The target, a phage tail assembly protein from Burkholderiaceae (possibly a single domain of it): MSETKQGTMVDESGEVIVPLSKPLIDQEGKSHDKLVLKDPDTTTFVKIGDPFRMVPVDDGRSSSVELNRDRLLSYVSAVTGIHRPLLLTMSRKDISAVTDKMFSFFG

The starting nanobody, numbered sequentially rather than by an antibody scheme: QVQLVESGGGLVQAGGSLRLSCAASGFTDTIYAMAWYRQAPGKEREWVAAIRILTKSKKYADSVKGRFTISRDNAKNTVYLQMNSLKPEDTAVYYCYVFGRMVYWGQGTQVTVSA

The predicted pose of the binder on its target:
């Protein structure tokens, strides 16, 4: 699989950069044109829990993955330090992109 | 249609090496991770090694660290498990695992390590 076609980048530290369609203003008034996501630590995982569940498919060897975007957004808040209500001001498209990329650290 | 094709299993003496391959095809959605699991008779299936597609980060179970190496062919959706210094305890059916918007398991390939 190639890198994303939407400008997502991965730096050498294993962080995933997700560009936003419009700037996000955080609780300190700082403007963000991208979010930097990283692998959540164990404390965060215990607090928030699994952000997905698997639903078996009838073929016996596969499962559909049902995302919990609410929990994924909490992980985004934890790793970015941006308060969750401010993250909710992002467009649906940006929320979808950010939570999809947050999910890439799980499984 | 999605296919996982595992190969490279077999019988080997302790101290020997094997290389497992898993070719994944037919995926239309992003794959986030590929991994190997194994299951010995009478035991639960256990995780062995994984590679994150986006970050290329690799992780290993403690029991195989330093002996096994996971790798991926960037030109193909093929993941490998190089198994060195094999021990009888490594005897198991080895399963390919793909994680993304769907989860898929391979059919498994038998690895048998004789004393």
């Amino acid at each position: 699989m190639s890198e994303t076609k939407q400008g997502t980048m991965v730096d050498e530290s294993g962080e995933v950069i997700v560009p936003l369609s419009k700037p996000l203003i955080d609780q300190e008034g700082k403007s963000h044109d991208k979010l930097v996501l990283k692998d959540p630590d164990t404390t965060t995982f215990v607090k928030i829990g699994d952000p997905f569940r698997m639903v078996p498919v009838d073929d016996g060897r596969s499962s559909s993955v049902e995302l919990n975007r609410d929990r994924l957004l909490s992980y985004v808040s934890a790793v970015t330090g941006i308060h969750r209500p401010l993250l909710l001001t992002m467009s649906r498209k940006d929320i979808s992109a950010v939570t999809d990329k947050m999910f890439s650290f799980f499984g | 249609q999605v296919q996982l094709v595992e190969s490279g299993g077999g019988l080997v003496q302790a101290g020997g090496s094997l290389r497992l391959s898993c070719a994944a095809s037919g995926f239309t959605d992003t794959i986030y991770a590929m991994a190997w699991y194994r299951q010995a008779p009478g035991k639960e299936r256990e995780w062995v090694a994984a590679i994150r597609i986006l970050t290329k980060s690799k992780k290993y179970a403690d029991s195989v660290k330093g002996r096994f190496t996971i790798s991926r062919d960037n030109a193909k959706n093929t993941v490998y498990l190089q198994m060195n210094s094999l021990k009888p305890e490594d005897t198991a059916v080895y399963y390919c695992y793909v994680f993304g918007r769907m989860v898929y398991w391979g059919q498994g390939t038998q690895v048998t390590v004789s004393a």

The site combined a target strand around S62 to V65 with the phenylalanine-rich end of the chain, F103 to G107. The binder's CDR3 and adjoining framework ran along the strand, pairing backbone to backbone, while CDR1 and CDR2 met the chain end and nearby residues. Every structure and binding outcome here was computed, and none was measured.

The first mutant combined T30→N, at a CDR1 position with no steady target contact, and G100→P, where CDR3 grazed target V65. Predicted affinity decreased sharply, and no reliable bound structure emerged. Proline may have distorted the backbone just before the paired strand, though the two mutations were not separated.

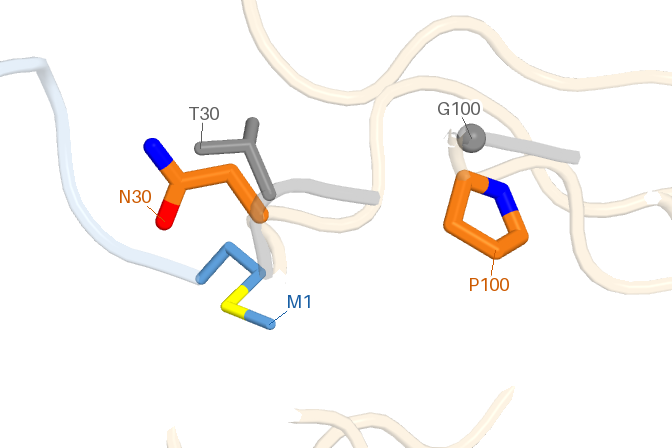
G100→P and T30→N overlaid on the earlier pose with target M1, with old side chains gray, new ones orange and target residues blue. Each close-up shows one of several predicted models, with close polar atoms joined by dashes; the text counts only contacts that most of the models share.

Next came I53→G in CDR2, with Y97→R and V103→G in CDR3. I53 had no lasting contact, Y97 brushed target M54 and G107, and V103 rested on target M54 while pairing with the S63 backbone. Computed binding went far down, leaving the placement uncertain. Two glycines could have loosened the loops, and arginine brought charge near a nonpolar surface.

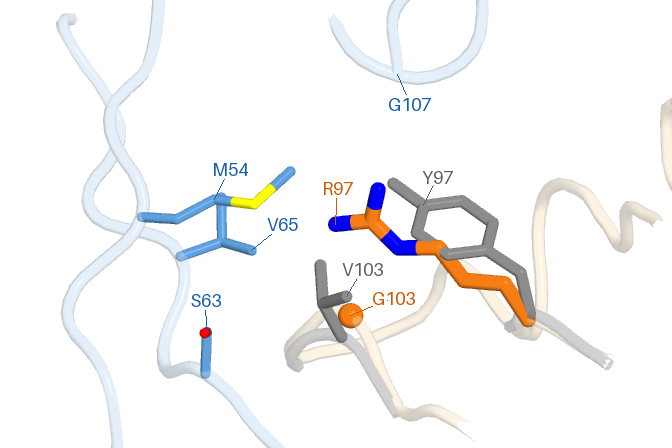
V103→G and Y97→R overlaid on the earlier pose, with target M54, S63, V65 and G107.

L54→R replaced a CDR2 leucine lying against target V10 and V16, and R101→S shortened a CDR3 residue whose backbone bonded to target V65. A large decrease in predicted affinity followed, with no dependable model of the complex. Arginine was plausibly a poor partner for two valines.

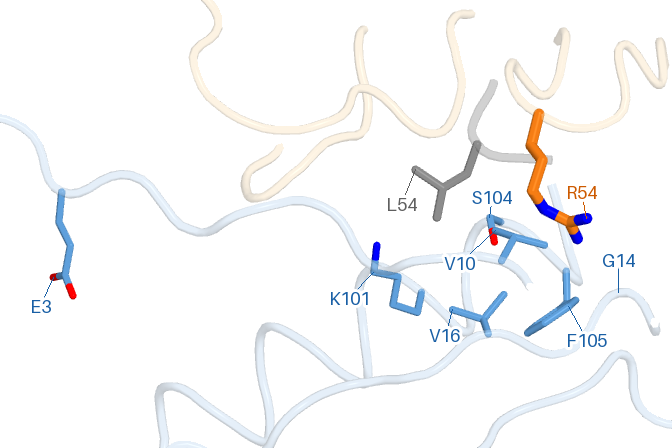
L54→R with target V10, V16, K101 and F105.

Y97→H and V103→Y changed two binder residues beside target M54, the first touching it lightly and the second lying against it. Computed binding went down, and the docking was unsettled. A tyrosine at binder position 103 may have been too bulky.

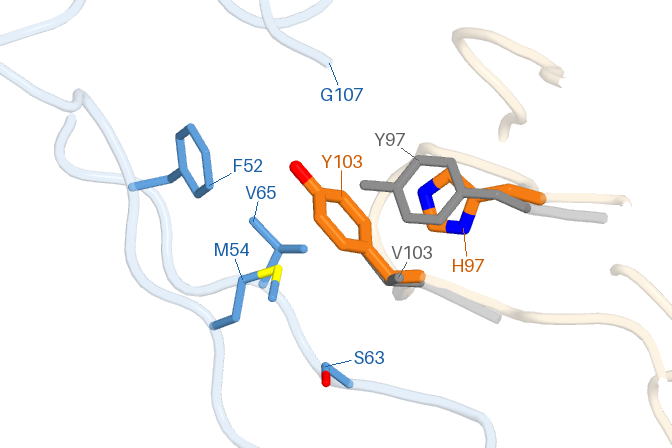
V103→Y and Y97→H with target F52, M54, S63 and V65.

R52→P removed a CDR2 arginine that hydrogen-bonded to the backbone of target F106 and G107, while R101→G altered the partner of target V65. Predicted affinity decreased greatly, without a convincing bound arrangement. Proline cannot donate hydrogen bonds, and glycine tends to destabilize strands, so either could have contributed.

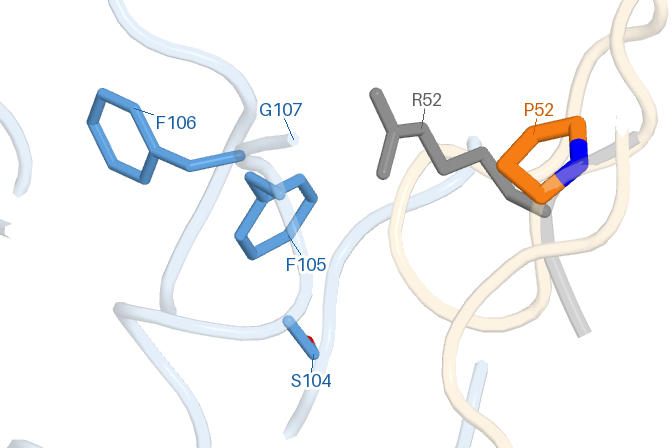
R52→P overlaid on the earlier pose, with target S104 to G107.

Another mutant carried F27→Y, Y32→D and R52→K. In CDR1, F27 made no regular contact and Y32 lay on target F103 and S104, while R52 held the target's terminal backbone. Computed binding dropped steeply, and no firm pose was found. Aspartate offers little to an aromatic neighbor, and lysine keeps arginine's charge but lacks its broad array of hydrogen-bond donors.

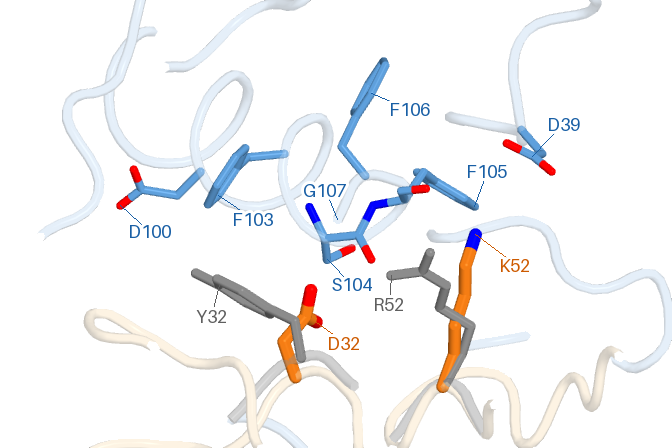
R52→K and Y32→D overlaid on the earlier pose, with target D39, D100 and F103 to G107.

D29→Q, at a CDR1 position without steady contact, accompanied L54→S and T55→S. Both CDR2 residues had leaned on target V10, and L54 on V16 too. The predicted affinity was much lower and the binder's position unresolved, perhaps because serines supplied too little nonpolar surface.

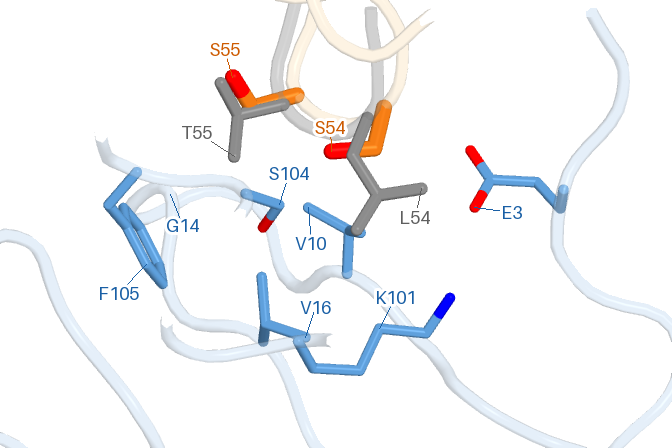
L54→S and T55→S overlaid on the earlier pose, with target V10, G14, V16 and F105.

Y32→S, F99→P and R101→K were then made together. Y32 had covered target F103 and S104, R101 had paired with target V65, and CDR3's F99 had nestled among target F52, V65, F103, F106 and G107. Computed binding went down heavily, with no trustworthy structure. Losing two rings probably stripped much of the hydrophobic contact.

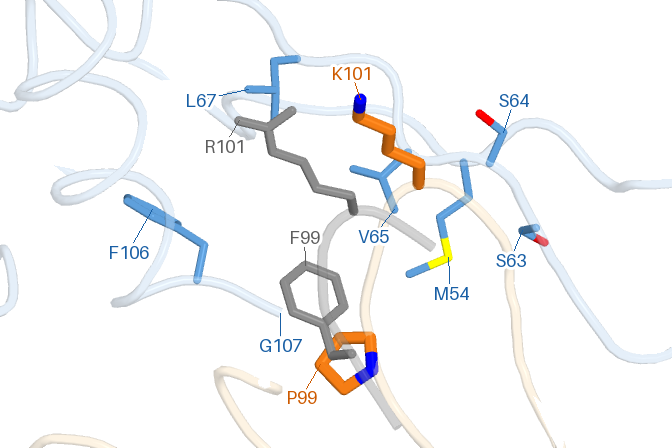
F99→P and R101→K overlaid on the earlier pose, with target M54, V65, L67 and F106.

T30→P changed a CDR1 residue lacking steady contact, and V103→A trimmed the residue that lay on target M54 and paired with S63. Predicted affinity increased, and both mutations were carried forward in the best design so far. Binder A103 kept the backbone bond but gave up the packing, P30 still made no steady contact, and L54 eased away from target V10. The contacts did not explain the gain, though proline may have stiffened CDR1.

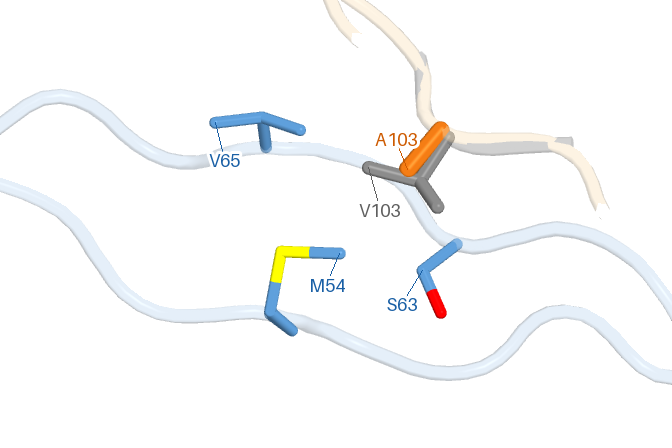
V103→A with target M54, S63 and V65.

On this new background, L54→I was paired with R101→S. L54 now only skimmed target V10, K101 and S104, and R101, still bonded to target V65, sat near the like charge of target R69. Computed binding fell a long way, and the pose became unreliable. Removing the charge clash was evidently insufficient in this pairing.

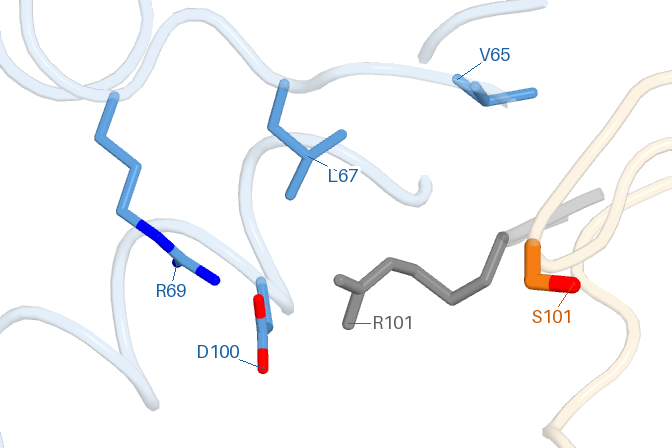
R101→S overlaid on the earlier pose, with target V65, L67, R69 and D100.

R101→S, beside target V65 and R69, was tried again with L54→G, which deleted the lightly touching leucine side chain. Predicted affinity again decreased sharply, with no settled complex. The shared serine was a suspect, but leucine had been lost each time too.

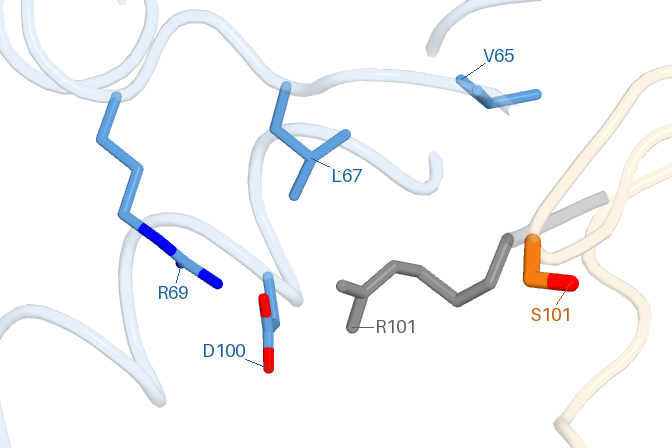
R101→S from the mutant carrying L54→G, overlaid on the earlier pose with target V65, L67, R69 and D100.

L54→V shortened the same CDR2 residue, and R101→W put a large ring in place of the arginine near target R69. The result was far weaker computed binding and an uncertain placement. Tryptophan may have been oversized, or the leucine may have mattered more than its light contacts suggested.

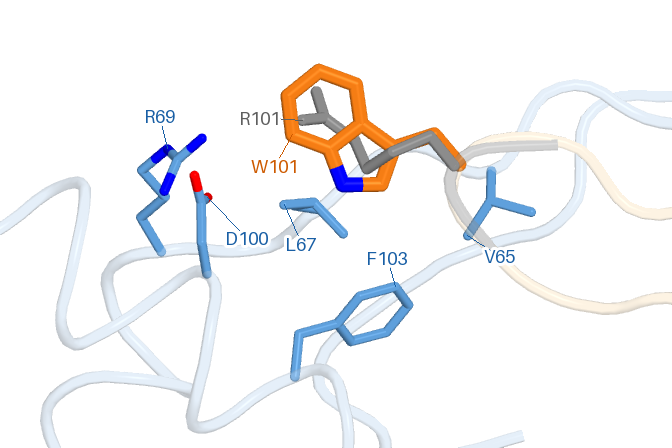
R101→W with target V65, L67, R69, D100 and F103.

L54→N made the glancing CDR2 contact polar, while R101→Y set a phenol on the residue paired with target V65. Predicted affinity went down steeply. Without a credible pose, the tyrosine's effect could not be told from the asparagine's.

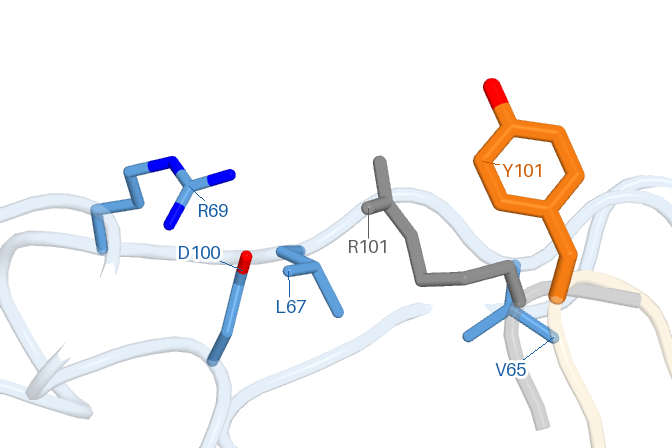
R101→Y overlaid on the earlier pose, with target V65, L67, R69 and D100.

F99→W, R101→E and Y104→Q all fell in CDR3. F99 filled the target's hydrophobic cluster, now including M54, R101 neighbored target R69, and Y104 lay on target S62. Computed binding decreased markedly, and no clear docking remained. Glutamate might have complemented target R69, but target D100 was also nearby, and tryptophan may have crowded the cluster.

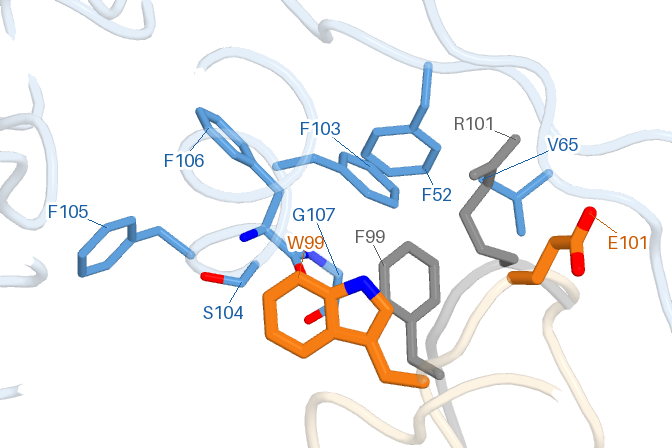
F99→W and R101→E overlaid on the earlier pose, with target F52, V65, F103 and F106.

F99→L changed that same central ring, G100→D a residue grazing target V65 and F103, and M102→D one resting on target S63 and S64. Predicted affinity suffered a large decrease, with no secure pose. A smaller anchor and two carboxylates probably suited this oily patch poorly.

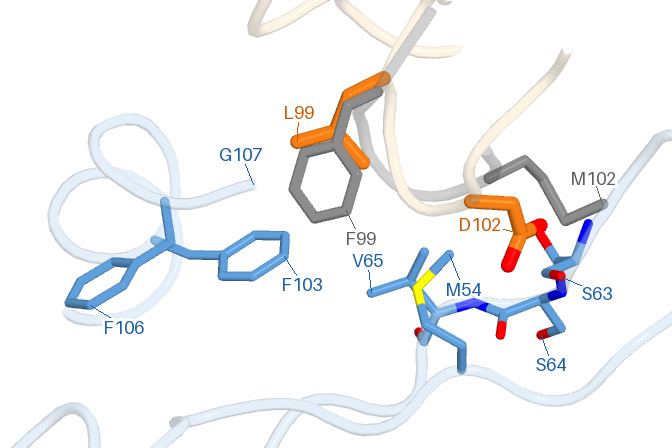
F99→L and M102→D overlaid on the earlier pose, with target M54, S63, S64, V65 and F103.

G100→M, R101→H and Y104→L altered binder residues facing, respectively, target V65 and F103, V65 and R69, and S62. Computed binding went far down, and the complex was poorly defined. Every replacement of G100 had now accompanied a loss, hinting that the loop needed glycine's small size or flexibility.

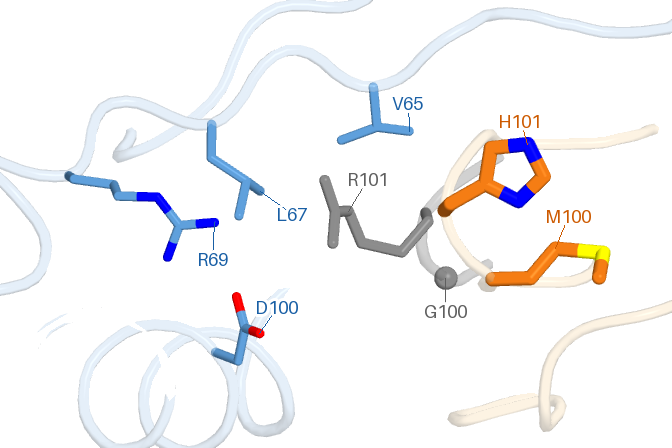
R101→H and G100→M overlaid on the earlier pose, with target V65, L67, R69 and D100.

A33→T, at a CDR1 position with no steady contact, joined R101→F beside target V65 and R69, and Y104→H on target S62. Predicted affinity increased, and all three entered the best design so far. Binder F101 kept the backbone bond to target V65 and packed against target L67, D100 and F103. H104 added a hydrogen bond to target S62, T33 brushed target S104, F106 and G107, and framework W105 gained packing on target R61. Trading repulsion for nonpolar contact plausibly helped, but no mutation was isolated. The earlier tryptophan, tyrosine and histidine at binder position 101 differed in both chemistry and accompanying mutations.

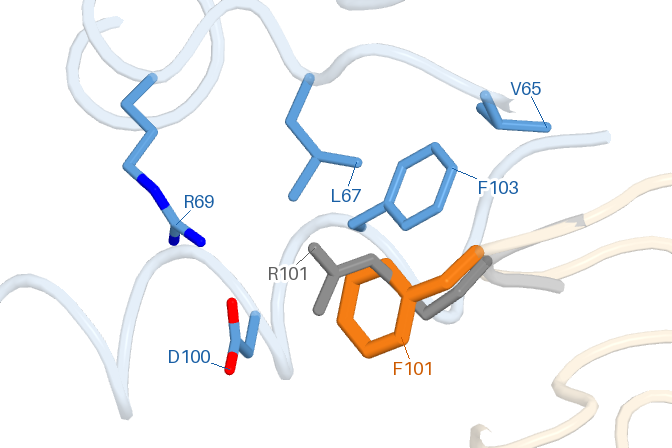
R101→F with target V65, L67, R69, D100 and F103.

F99→M replaced the ring in the hydrophobic cluster, while F101→R and H104→Y restored the original residues opposite target L67 and S62. Computed binding dropped greatly, with no reliable pose. Because both restored residues had been tolerated before, suspicion fell on the flexible methionine, although the reversions also gave up contacts.

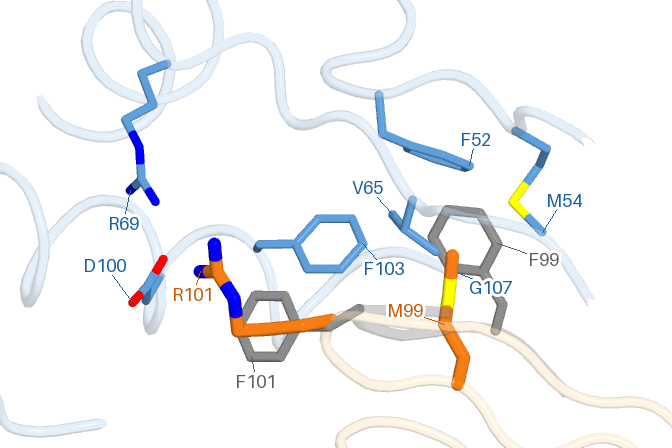
F99→M and F101→R with target F52, M54, V65, R69 and F103.

S57→N changed a CDR2 residue with no lasting contact, and M102→S one that by then only grazed target S63 and V65. Computed binding went up, and both were kept. N57 hydrogen-bonded to the backbone of target E12, while S102 retained the light contacts. Asparagine's longer reach may have helped, and the methionine appeared dispensable.

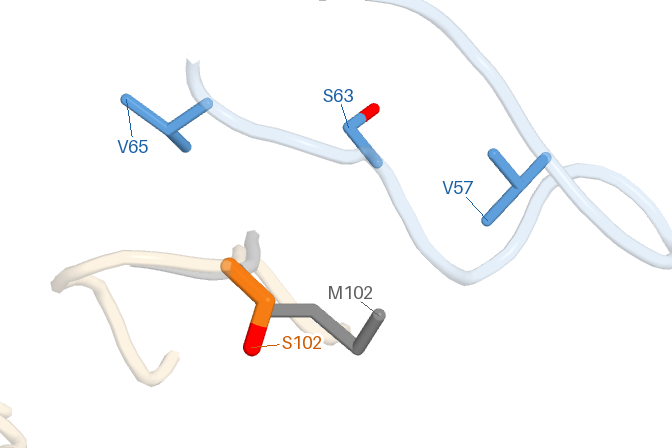
M102→S with target V57, S63 and V65.

The best design overall carried T30→P, A33→T, S57→N, R101→F, M102→S, V103→A and Y104→H. Its predicted affinity was far above that of the start, and its interface was modelled with moderate confidence.

Its sequence: QVQLVESGGGLVQAGGSLRLSCAASGFTDPIYTMAWYRQAPGKEREWVAAIRILTKNKKYADSVKGRFTISRDNAKNTVYLQMNSLKPEDTAVYYCYVFGFSAHWGQGTQVTVSA

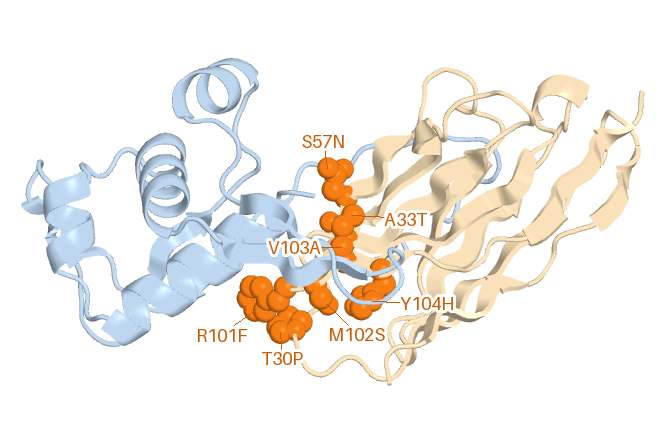
The final complex, with the target pale blue, the binder pale orange and side chains differing from the start as orange spheres.

The predictions favored a binder that paired its backbone with target V65, S63 and R61 through positions 101, 103 and 105, and set two phenylalanines into the adjoining surface: F99 among target F52, M54, V65, F103 and F106, and F101 against target L67, D100 and F103. Small side chains sufficed at binder positions 102 and 103, and H104 supplied a hydrogen bond to target S62.

Around this core, the favored design had Y32 on target F103 and S104, R52 bonding to the backbone of target F105 to G107, and L54 and T55 covering target V16 and F105, respectively. N57 reached target E12, and K59 formed a salt bridge with target D39. The predictions disfavored replacing binder Y32, R52, L54, F99 or G100, putting proline or extra glycine into the pairing stretch of CDR3, and adding charge beside the hydrophobic cluster. Since every mutant combined mutations, these preferences were clearer for the combinations than for any single residue.